The target was an ABM domain-containing protein from Bacteroidota, and the sequence used may represent one domain of it. The site lay where helices met strands, with exposed phenylalanines beside a stretch of polar and charged residues. The binder was a nanobody, numbered here sequentially along its chain. All structures were modelled, and every statement about binding is a prediction drawn from those models rather than a measurement.

Target sequence: MVIEYIRYQVELSGREAFLAAYTQAAAQLDASPYCLTYQLSECLEEAGQFILRIEWTSAGEHLDGFRKSDLFPAFFAHVKGFFTSIQEMRHYQFIPLHGKKEPAA

Starting nanobody: QVQLQESGGGLVQPGGSLRLSCAASGSISRFFAMGWYRQAPGKQRELVAAILSSDLIHYADSVKGRFTISRDNAKNTVYLQMNSLKPEDTAVYYCTARRRNSRFEYWGQGTQVTVSS

Predicted starting complex, target first:
Amino acid sequence: MVIEYIRYQVELSGREAFLAAYTQAAAQLDASPYCLTYQLSECLEEAGQFILRIEWTSAGEHLDGFRKSDLFPAFFAHVKGFFTSIQEMRHYQFIPLHGKKEPAA
Amino acid sequence: QVQLQESGGGLVQPGGSLRLSCAASGSISRFFAMGWYRQAPGKQRELVAAILSSDLIHYADSVKGRFTISRDNAKNTVYLQMNSLKPEDTAVYYCTARRRNSRFEYWGQGTQVTVSS
């Protein structure tokens, strides 16, 4: 399992369009057998800065399974207008240091 | 200080090809994003193509299928192969680069591309 983080800086005039684009692109993540979870968050200290966290089954399955599938062109078509807003995009090895308290938040 | 130098522009007939080069004064592996913008007289500057450090590529719809962006880390150079050129492609083309987690873009001085019979 690997974690992909994609950081965006979106102009405030484009904020609503960005959220709508990812709402639609989520369908392609949902359809992929290699995407385990995805979460989109906005920075509280700086409006318009977002981070997308995606858990993939592996880096290879992300790059060869998702990116080379028919799902990727459909996914990318929704979000391509924000391509130049990407500030960072990297894969991270999951380190098994995690916890979840009850109730789930 | 990063310097970007474009080359390869010129005059070409419709349907012709040109290859633009953008040489960087430092290693391009340090940039998160590199790309090409163009500006025709009296028009707004528009993104033509961009490539991320992960090799993810974006093209403007008007050039998709005709233009190809690539990079060569060993030569510290980004290329734009422009095929099937049209008069509408006439513009000054600018190379750009941006570091990871930076809002600042470096810009070249531009190279003229003219497509005319």
């Amino acid at each position: 399992m690997v974690i992909e983080y994609i950081r965006y800086q979106v102009e405030l005039s484009g904020r609503e369009a960005f959220l709508a684009a990812y709402t639609q692109a989520a369908a392609q993540l949902d359809a992929s057998p290699y995407c385990l979870t995805y979460q989109l968050s906005e920075c509280l200290e700086e409006a318009g800065q977002f981070i997308l966290r995606i858990e993939w089954t592996s880096a290879g399955e992300h790059l060869d399974g998702f990116r080379k599938s028919d799902l990727f062109p459909a996914f990318f078509a929704h979000v391509k207008g924000f391509f130049t807003s990407i500030q960072e995009m990297r894969h991270y090895q999951f380190i098994p240091l995690h916890g979840k308290k009850e109730p789930a938040a | 200080q990063v310097q970007l130098q474009e080359s390869g522009g010129g005059l070409v007939q419709p349907g012709g090809s040109l290859r633009l080069s953008c040489a960087a004064s430092g290693s391009i592996s340090r940039f998160f994003a590199m790309g090409w913008y163009r500006q025709a007289p009296g028009k707004q500057r528009e993104l033509v193509a961009a490539i991320l450090s992960s090799d993810l590529i974006h093209y403007a719809d008007s050039v998709k299928g005709r233009f190809t962006i690539s990079r060569d880390n060993a030569k510290n150079t980004v290329y734009l192969q422009m095929n099937s050129l049209k008069p509408e492609d006439t513009a000054v083309y600018y190379c750009t680069a941006r570091r990871r987690n930076s809002r600042f873009e470096y810009w070249g001085q531009g190279t003229q591309v003219t497509v005319s019979s």

At the start, the nanobody's CDR2 covered the target's Phe72, Phe76 and Phe83, while CDR1 and CDR3 lay against the target segment from Thr84 to Arg90. Each design below made one edit to the reference, meaning the best nanobody up to that point.

## Design 1: Arg98 to His

The Arg98 to His variant was predicted to bind more weakly than the reference. In CDR3, Arg98 had hydrogen-bonded to the target backbone at Thr84 and Ile86. The variant could not be placed reliably, but histidine was plausibly too short to reach those backbone groups.

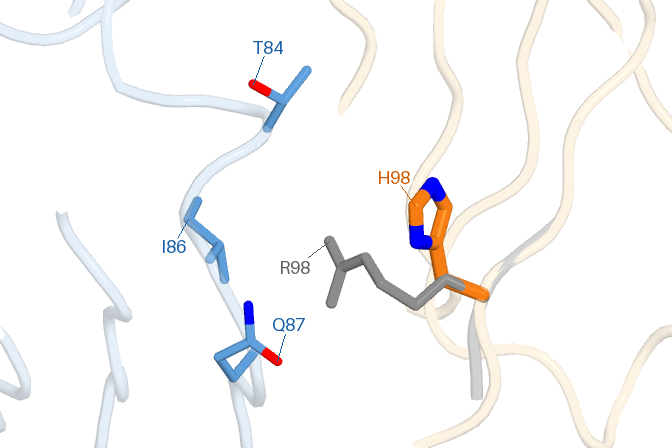
Arg98 to His, laid onto the earlier pose near target Thr84, Ile86 and Gln87, with the old side chain gray, the new one orange and target residues blue. Only one of the repeated predictions is pictured each time, with dashes for its possible hydrogen bonds; the text counts only contacts that most of the models share.

## Design 2: Phe32 to Leu

Phe32 to Leu was likely a setback for predicted binding. This CDR1 ring had rested against target Ile86, Gln87, Glu88 and Met89. No trustworthy pose emerged with leucine, which keeps the hydrophobic character but may have lacked the broad, flat face needed to cover that stretch.

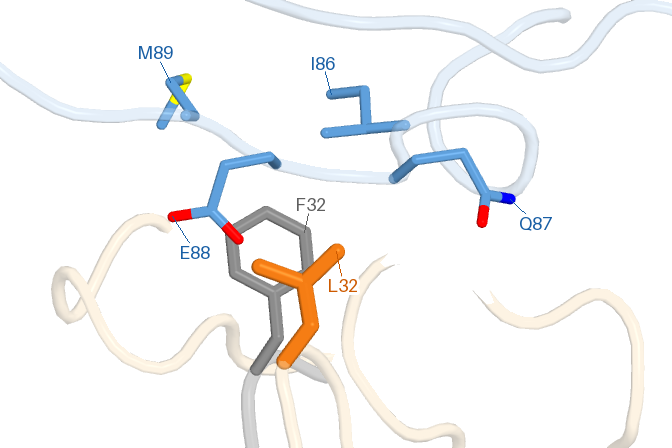
Phe32 to Leu, with target Ile86, Gln87, Glu88 and Met89.

## Design 3: Arg100 to Lys

Following Arg100 to Lys, the target was expected to be bound less well than by the reference. Arg100, in CDR3, had lain against target Glu88 and Arg90, despite sharing the latter's charge. The variant's placement was uncertain, but keeping the positive charge was apparently not enough.

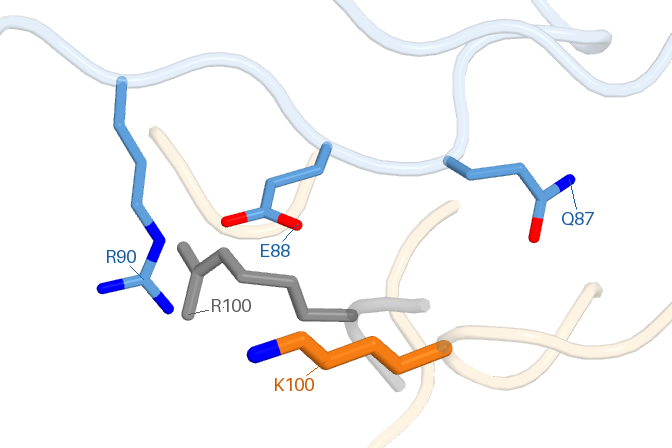
Arg100 to Lys, with target Gln87, Glu88 and Arg90.

## Design 4: Asn101 to Leu

For the Asn101 to Leu variant, predicted binding was far stronger than that of the reference. The CDR3 asparagine had hydrogen-bonded to target Arg7 and Glu88. Leucine gave up those bonds, packed against Glu88 and kept the backbone-to-backbone hydrogen bond with target Gln87. Exposed hydrogen bonds compete with water, so nonpolar packing may have been worth more here. The edit was carried forward.

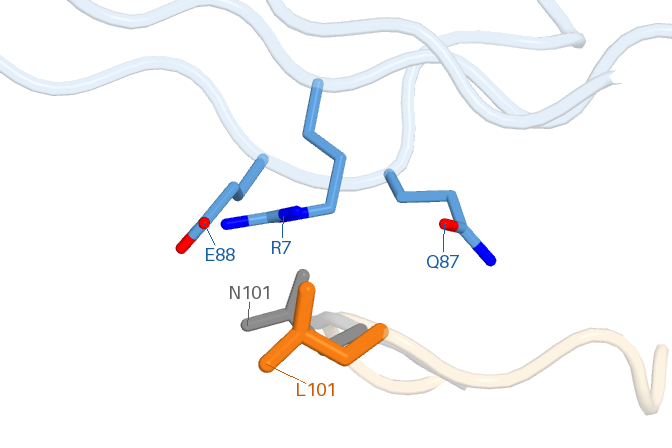
Asn101 to Leu, with target Arg7, Gln87 and Glu88.

## Design 5: Ser54 to Arg

In the models, Ser54 to Arg was probably a wash. The CDR2 serine had only grazed target Met89, and arginine found no lasting partner. Binder Leu56 gained contact with target Arg67, without evident benefit. The reference was unchanged.

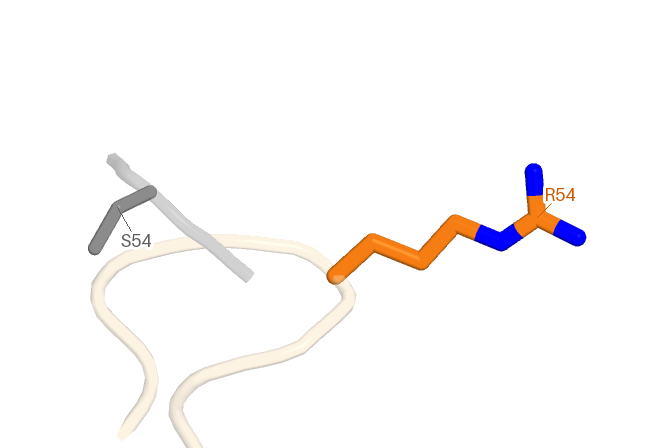
Ser54 to Arg, with the old binder laid onto the new pose and no target residue close enough to draw.

## Design 6: Leu56 to Tyr

After Leu56 to Tyr, the target was predicted to be bound far less well. Leu56, in CDR2, had nestled against target Phe72, Phe83 and Met89. The variant had no dependable pose, although a larger, rigid ring with a polar tip might fit poorly in that hydrophobic patch.

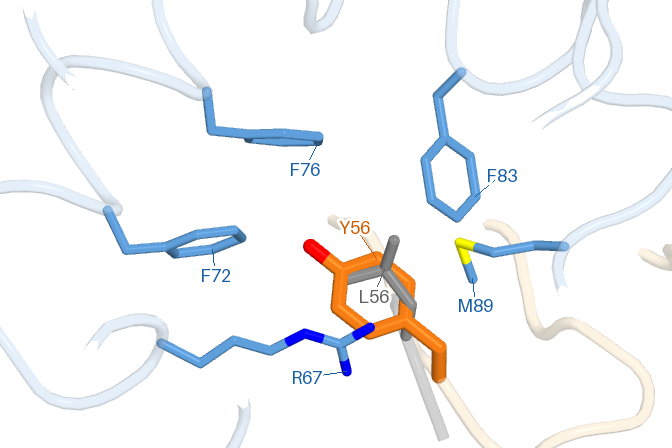
Leu56 to Tyr, with target Arg67, Phe72, Phe76, Phe83 and Met89.

## Design 7: Arg103 to Gly

The Arg103 to Gly variant had far weaker computed binding than the reference. In that reference, this CDR3 arginine packed against and hydrogen-bonded to target Gln9, and formed a salt bridge with target Glu46. The variant could not be positioned with confidence. Glycine removed the side chain altogether and may also have loosened the loop.

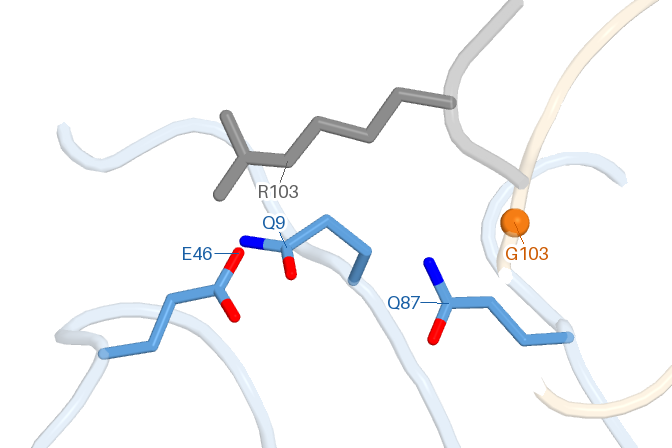
Arg103 to Gly, with target Gln9, Glu46 and Gln87.

## Design 8: His58 to Asn

His58 to Asn was a likely improvement in predicted binding. Like histidine, the CDR2 asparagine packed against target Phe76, Lys80 and Phe83, but it added a hydrogen bond to the Lys80 backbone. The backbone of binder Tyr59 also gained a hydrogen bond to Lys80, suggesting that the smaller amide let this segment settle against the target. This design became the reference.

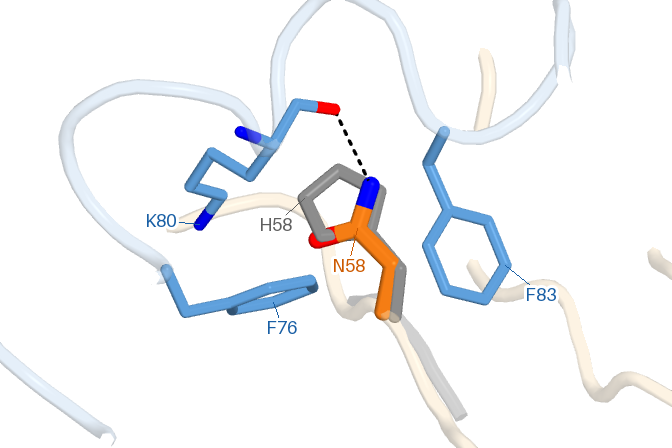
His58 to Asn, with target Phe76, Lys80 and Phe83.

## Design 9: Arg103 to Asp

Following Arg103 to Asp, the target was expected to be bound about as well as before. Aspartate lost the contacts with target Gln9 and Glu46 but hydrogen-bonded to target Gln87. Taken with the glycine result, this suggested that a side chain able to make a polar contact mattered more than its charge. The reference kept arginine.

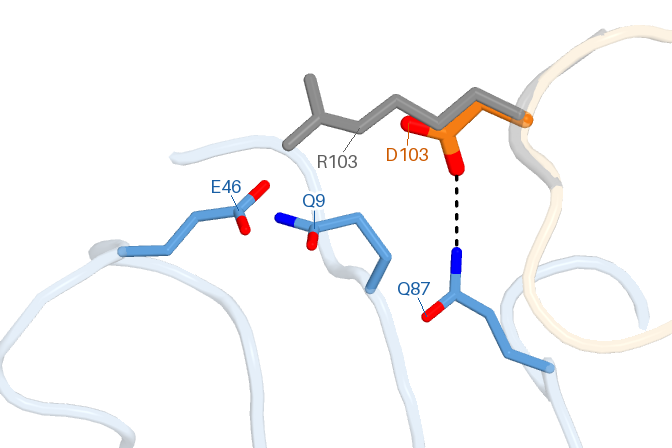
Arg103 to Asp, with target Gln9, Glu46 and Gln87.

## Design 10: Arg100 to Asp

Binding of the Arg100 to Asp variant was predicted to be far weaker. By now Arg100 formed a salt bridge with target Glu88, while still lying against target Arg90. Modelling yielded no convincing pose for aspartate, whose negative charge may have been repelled by Glu88 more than it was helped by Arg90.

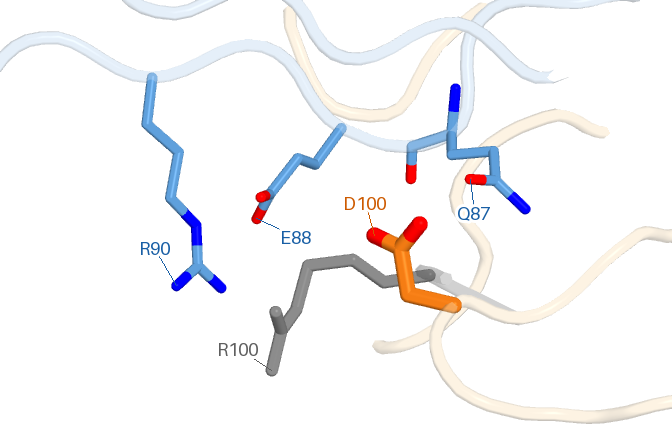
Arg100 to Asp, laid onto the earlier pose near target Gln87, Glu88 and Arg90.

## Design 11: Phe104 to Leu

Phe104 to Leu likely made little difference to predicted binding. Neither side chain at this CDR3 position touched the target consistently, which fitted the neutral result. The edit was not retained.

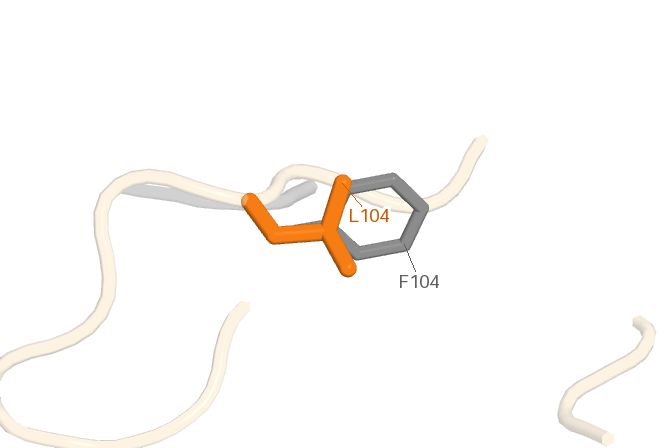
Phe104 to Leu, with no target residue close enough to draw.

## Design 12: Phe32 to Asn

With Phe32 changed to Asn, the target was expected to be bound far more weakly. Phenylalanine had covered target Ile86, Gln87 and Glu88. Asparagine hydrogen-bonded to the Ile86 backbone but packed only against Gln87, and the new bond apparently could not make up for the lost surface.

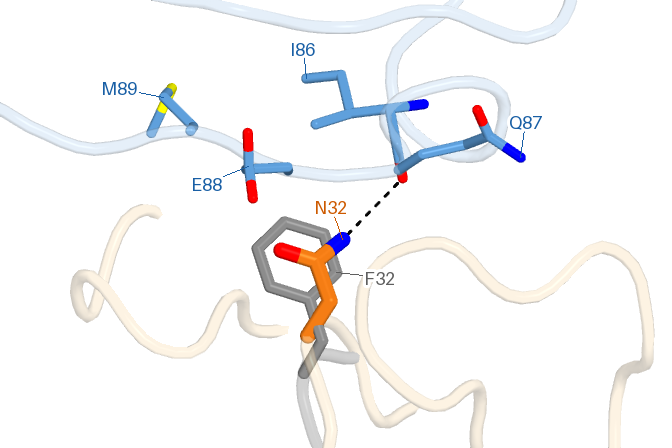
Phe32 to Asn, with target Ile86, Gln87, Glu88 and Met89.

## Design 13: Leu56 to Tyr

The Leu56 to Tyr variant, now built on the reference containing Asn58, again had far weaker predicted binding. This time tyrosine was seen to keep leucine's contacts with target Phe72, Phe83 and Met89 and to add target Arg67. The contacts alone did not explain the loss, though crowding by the larger ring remained possible.

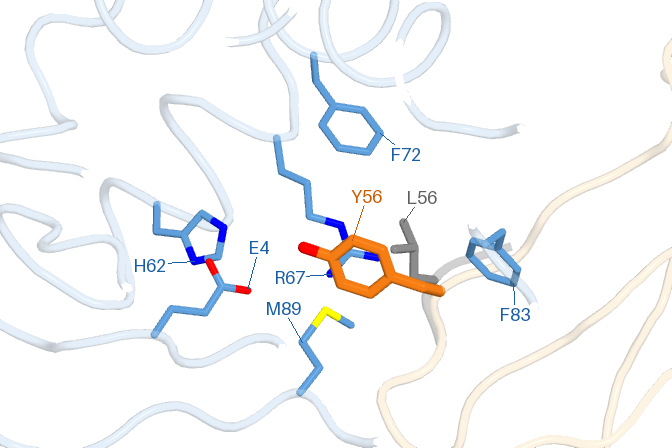
Leu56 to Tyr, with target residues including Arg67, Phe72, Phe83 and Met89.

## Design 14: Ser53 to Asp

Ser53 to Asp was likely an improvement, according to the models. The CDR2 serine had made no persistent contact, whereas aspartate formed a salt bridge with target Arg90. An unused position thus supplied a complementary charge, which probably accounted for the gain. The edit was kept.

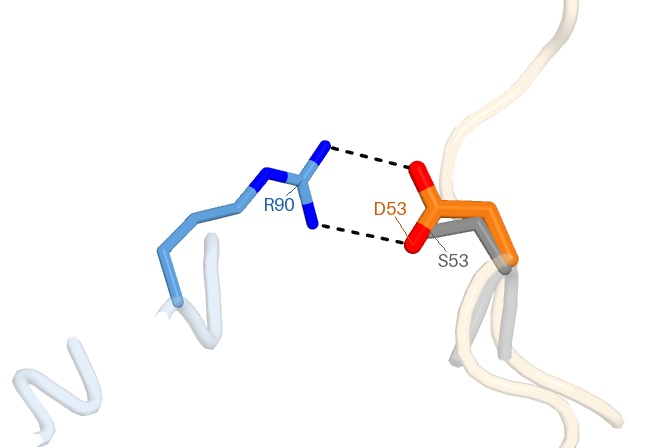
Ser53 to Asp, with target Arg90.

## Design 15: Asp53 to Tyr

Following Asp53 to Tyr, the target was predicted to be bound less well than by the reference. Tyrosine lost the salt bridge to target Arg90 and made no stable contact in its place, supporting the inference that this position contributed through charge.

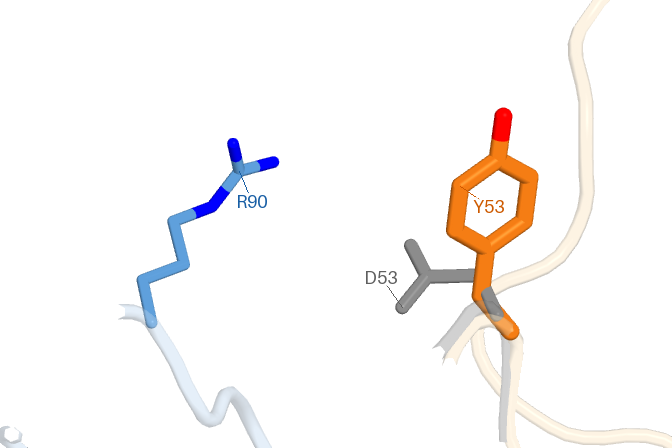
Asp53 to Tyr, with target Arg90.

## Design 16: Phe32 to Val

For the Phe32 to Val variant, modelled binding was far weaker. Valine merely brushed target Ile86, Gln87 and Glu88, where the ring had packed, and binder Arg103 lost its hydrogen bond to target Gln9. As with leucine and asparagine, a smaller side chain seemed unable to span this surface.

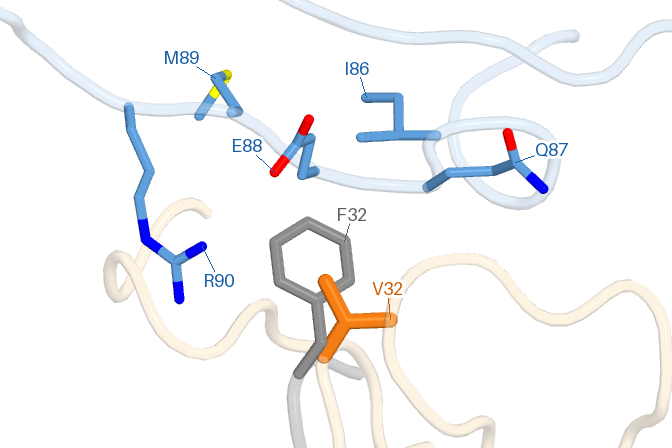
Phe32 to Val, with target Ile86, Gln87, Glu88, Met89 and Arg90.

## Design 17: Ala33 to Ile

Ala33 to Ile was a probable gain in predicted binding. The CDR1 alanine had made no regular contact, but isoleucine reached target Phe83 and Thr84, plausibly filling a gap with nonpolar surface. Binder Leu56 also gained contact with target Arg67, while binder Leu52 lost contact with target Ile86. This design became the reference.

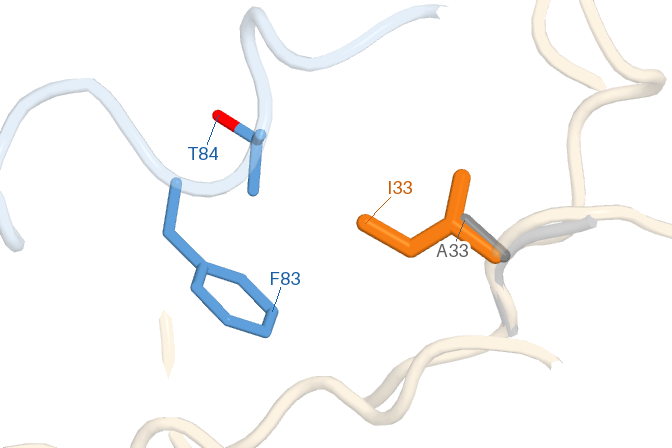
Ala33 to Ile, with target Phe83 and Thr84.

## Design 18: Arg100 to His

After Arg100 to His, the target was expected to be bound about as well as by the reference. Histidine still packed against target Glu88, and binder Leu101 gained packing against target Gln87. Losing the Glu88 salt bridge may have been offset by relief of the repulsion from target Arg90. Since lysine had fared worse, the flat shape shared by arginine and histidine may also have mattered. Arg100 was retained.

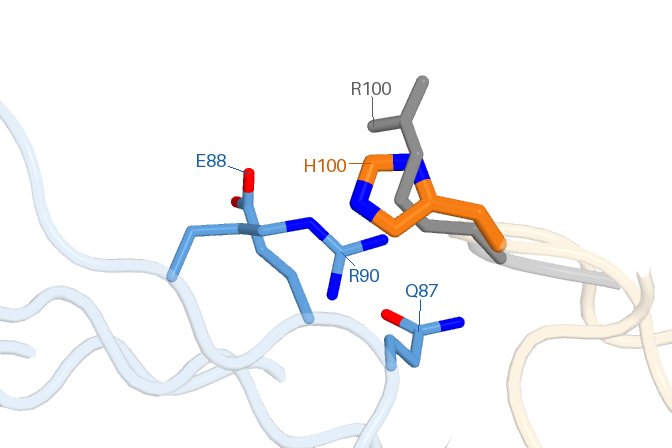
Arg100 to His, with target Gln87, Glu88 and Arg90.

## Design 19: Arg98 to Ser

The Arg98 to Ser variant was computed to bind more weakly than the reference. Serine lost the hydrogen bonds to the target backbone at Thr84 and Ile86. Binder Arg103 gave up its bonds to target Gln9 and Glu46, instead hydrogen-bonding to the Thr84 backbone and packing against target Ser85. Binder Leu101 gained a backbone hydrogen bond to target Gln87 but lost its packing against Glu88. These shifts apparently did not replace the reach of Arg98.

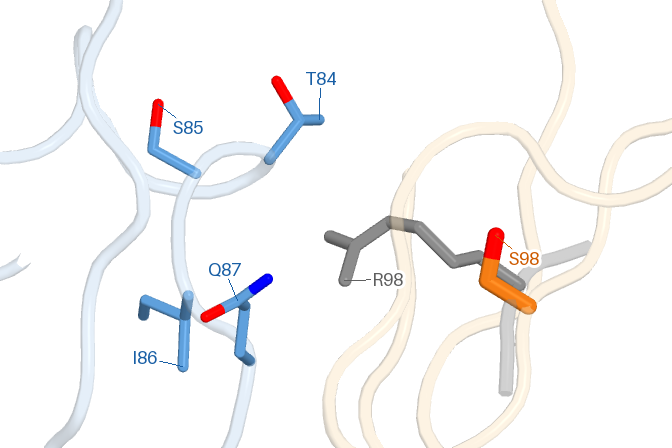
Arg98 to Ser, with target Thr84, Ser85, Ile86 and Gln87.

## The final design

Design 17 was the best overall, combining Asn101 to Leu, His58 to Asn, Ser53 to Asp and Ala33 to Ile. Its interface was modelled with confidence, and it was predicted to bind far better than the starting nanobody.

Final nanobody: QVQLQESGGGLVQPGGSLRLSCAASGSISRFFIMGWYRQAPGKQRELVAAILDSDLINYADSVKGRFTISRDNAKNTVYLQMNSLKPEDTAVYYCTARRRLSRFEYWGQGTQVTVSS

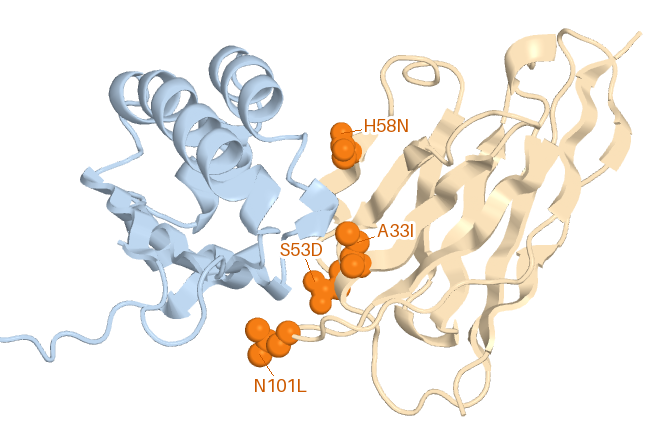
The final complex, with the target pale blue, the binder pale orange and the side chains that differ from the start as orange spheres.

The predictions favored nonpolar cover for the patch around target Phe83, supplied by binder Ile33 and Leu56 alongside the unvaried Ala50 and Leu52. Along target Ile86 to Glu88, they favored a broad aromatic ring at binder position 32 and leucine over asparagine at 101. The preferred polar contacts were binder Arg98 to the target backbone at Thr84 and Ile86, binder Asn58 to the target backbone at Lys80, and binder Asp53 to target Arg90.

Binder position 100 accepted arginine or histidine, 103 accepted arginine or aspartate, and the edits at 54 and 104 mattered little. The predictions argued against smaller side chains at 32 or 98, tyrosine at 53 or 56, lysine or aspartate at 100, and glycine at 103.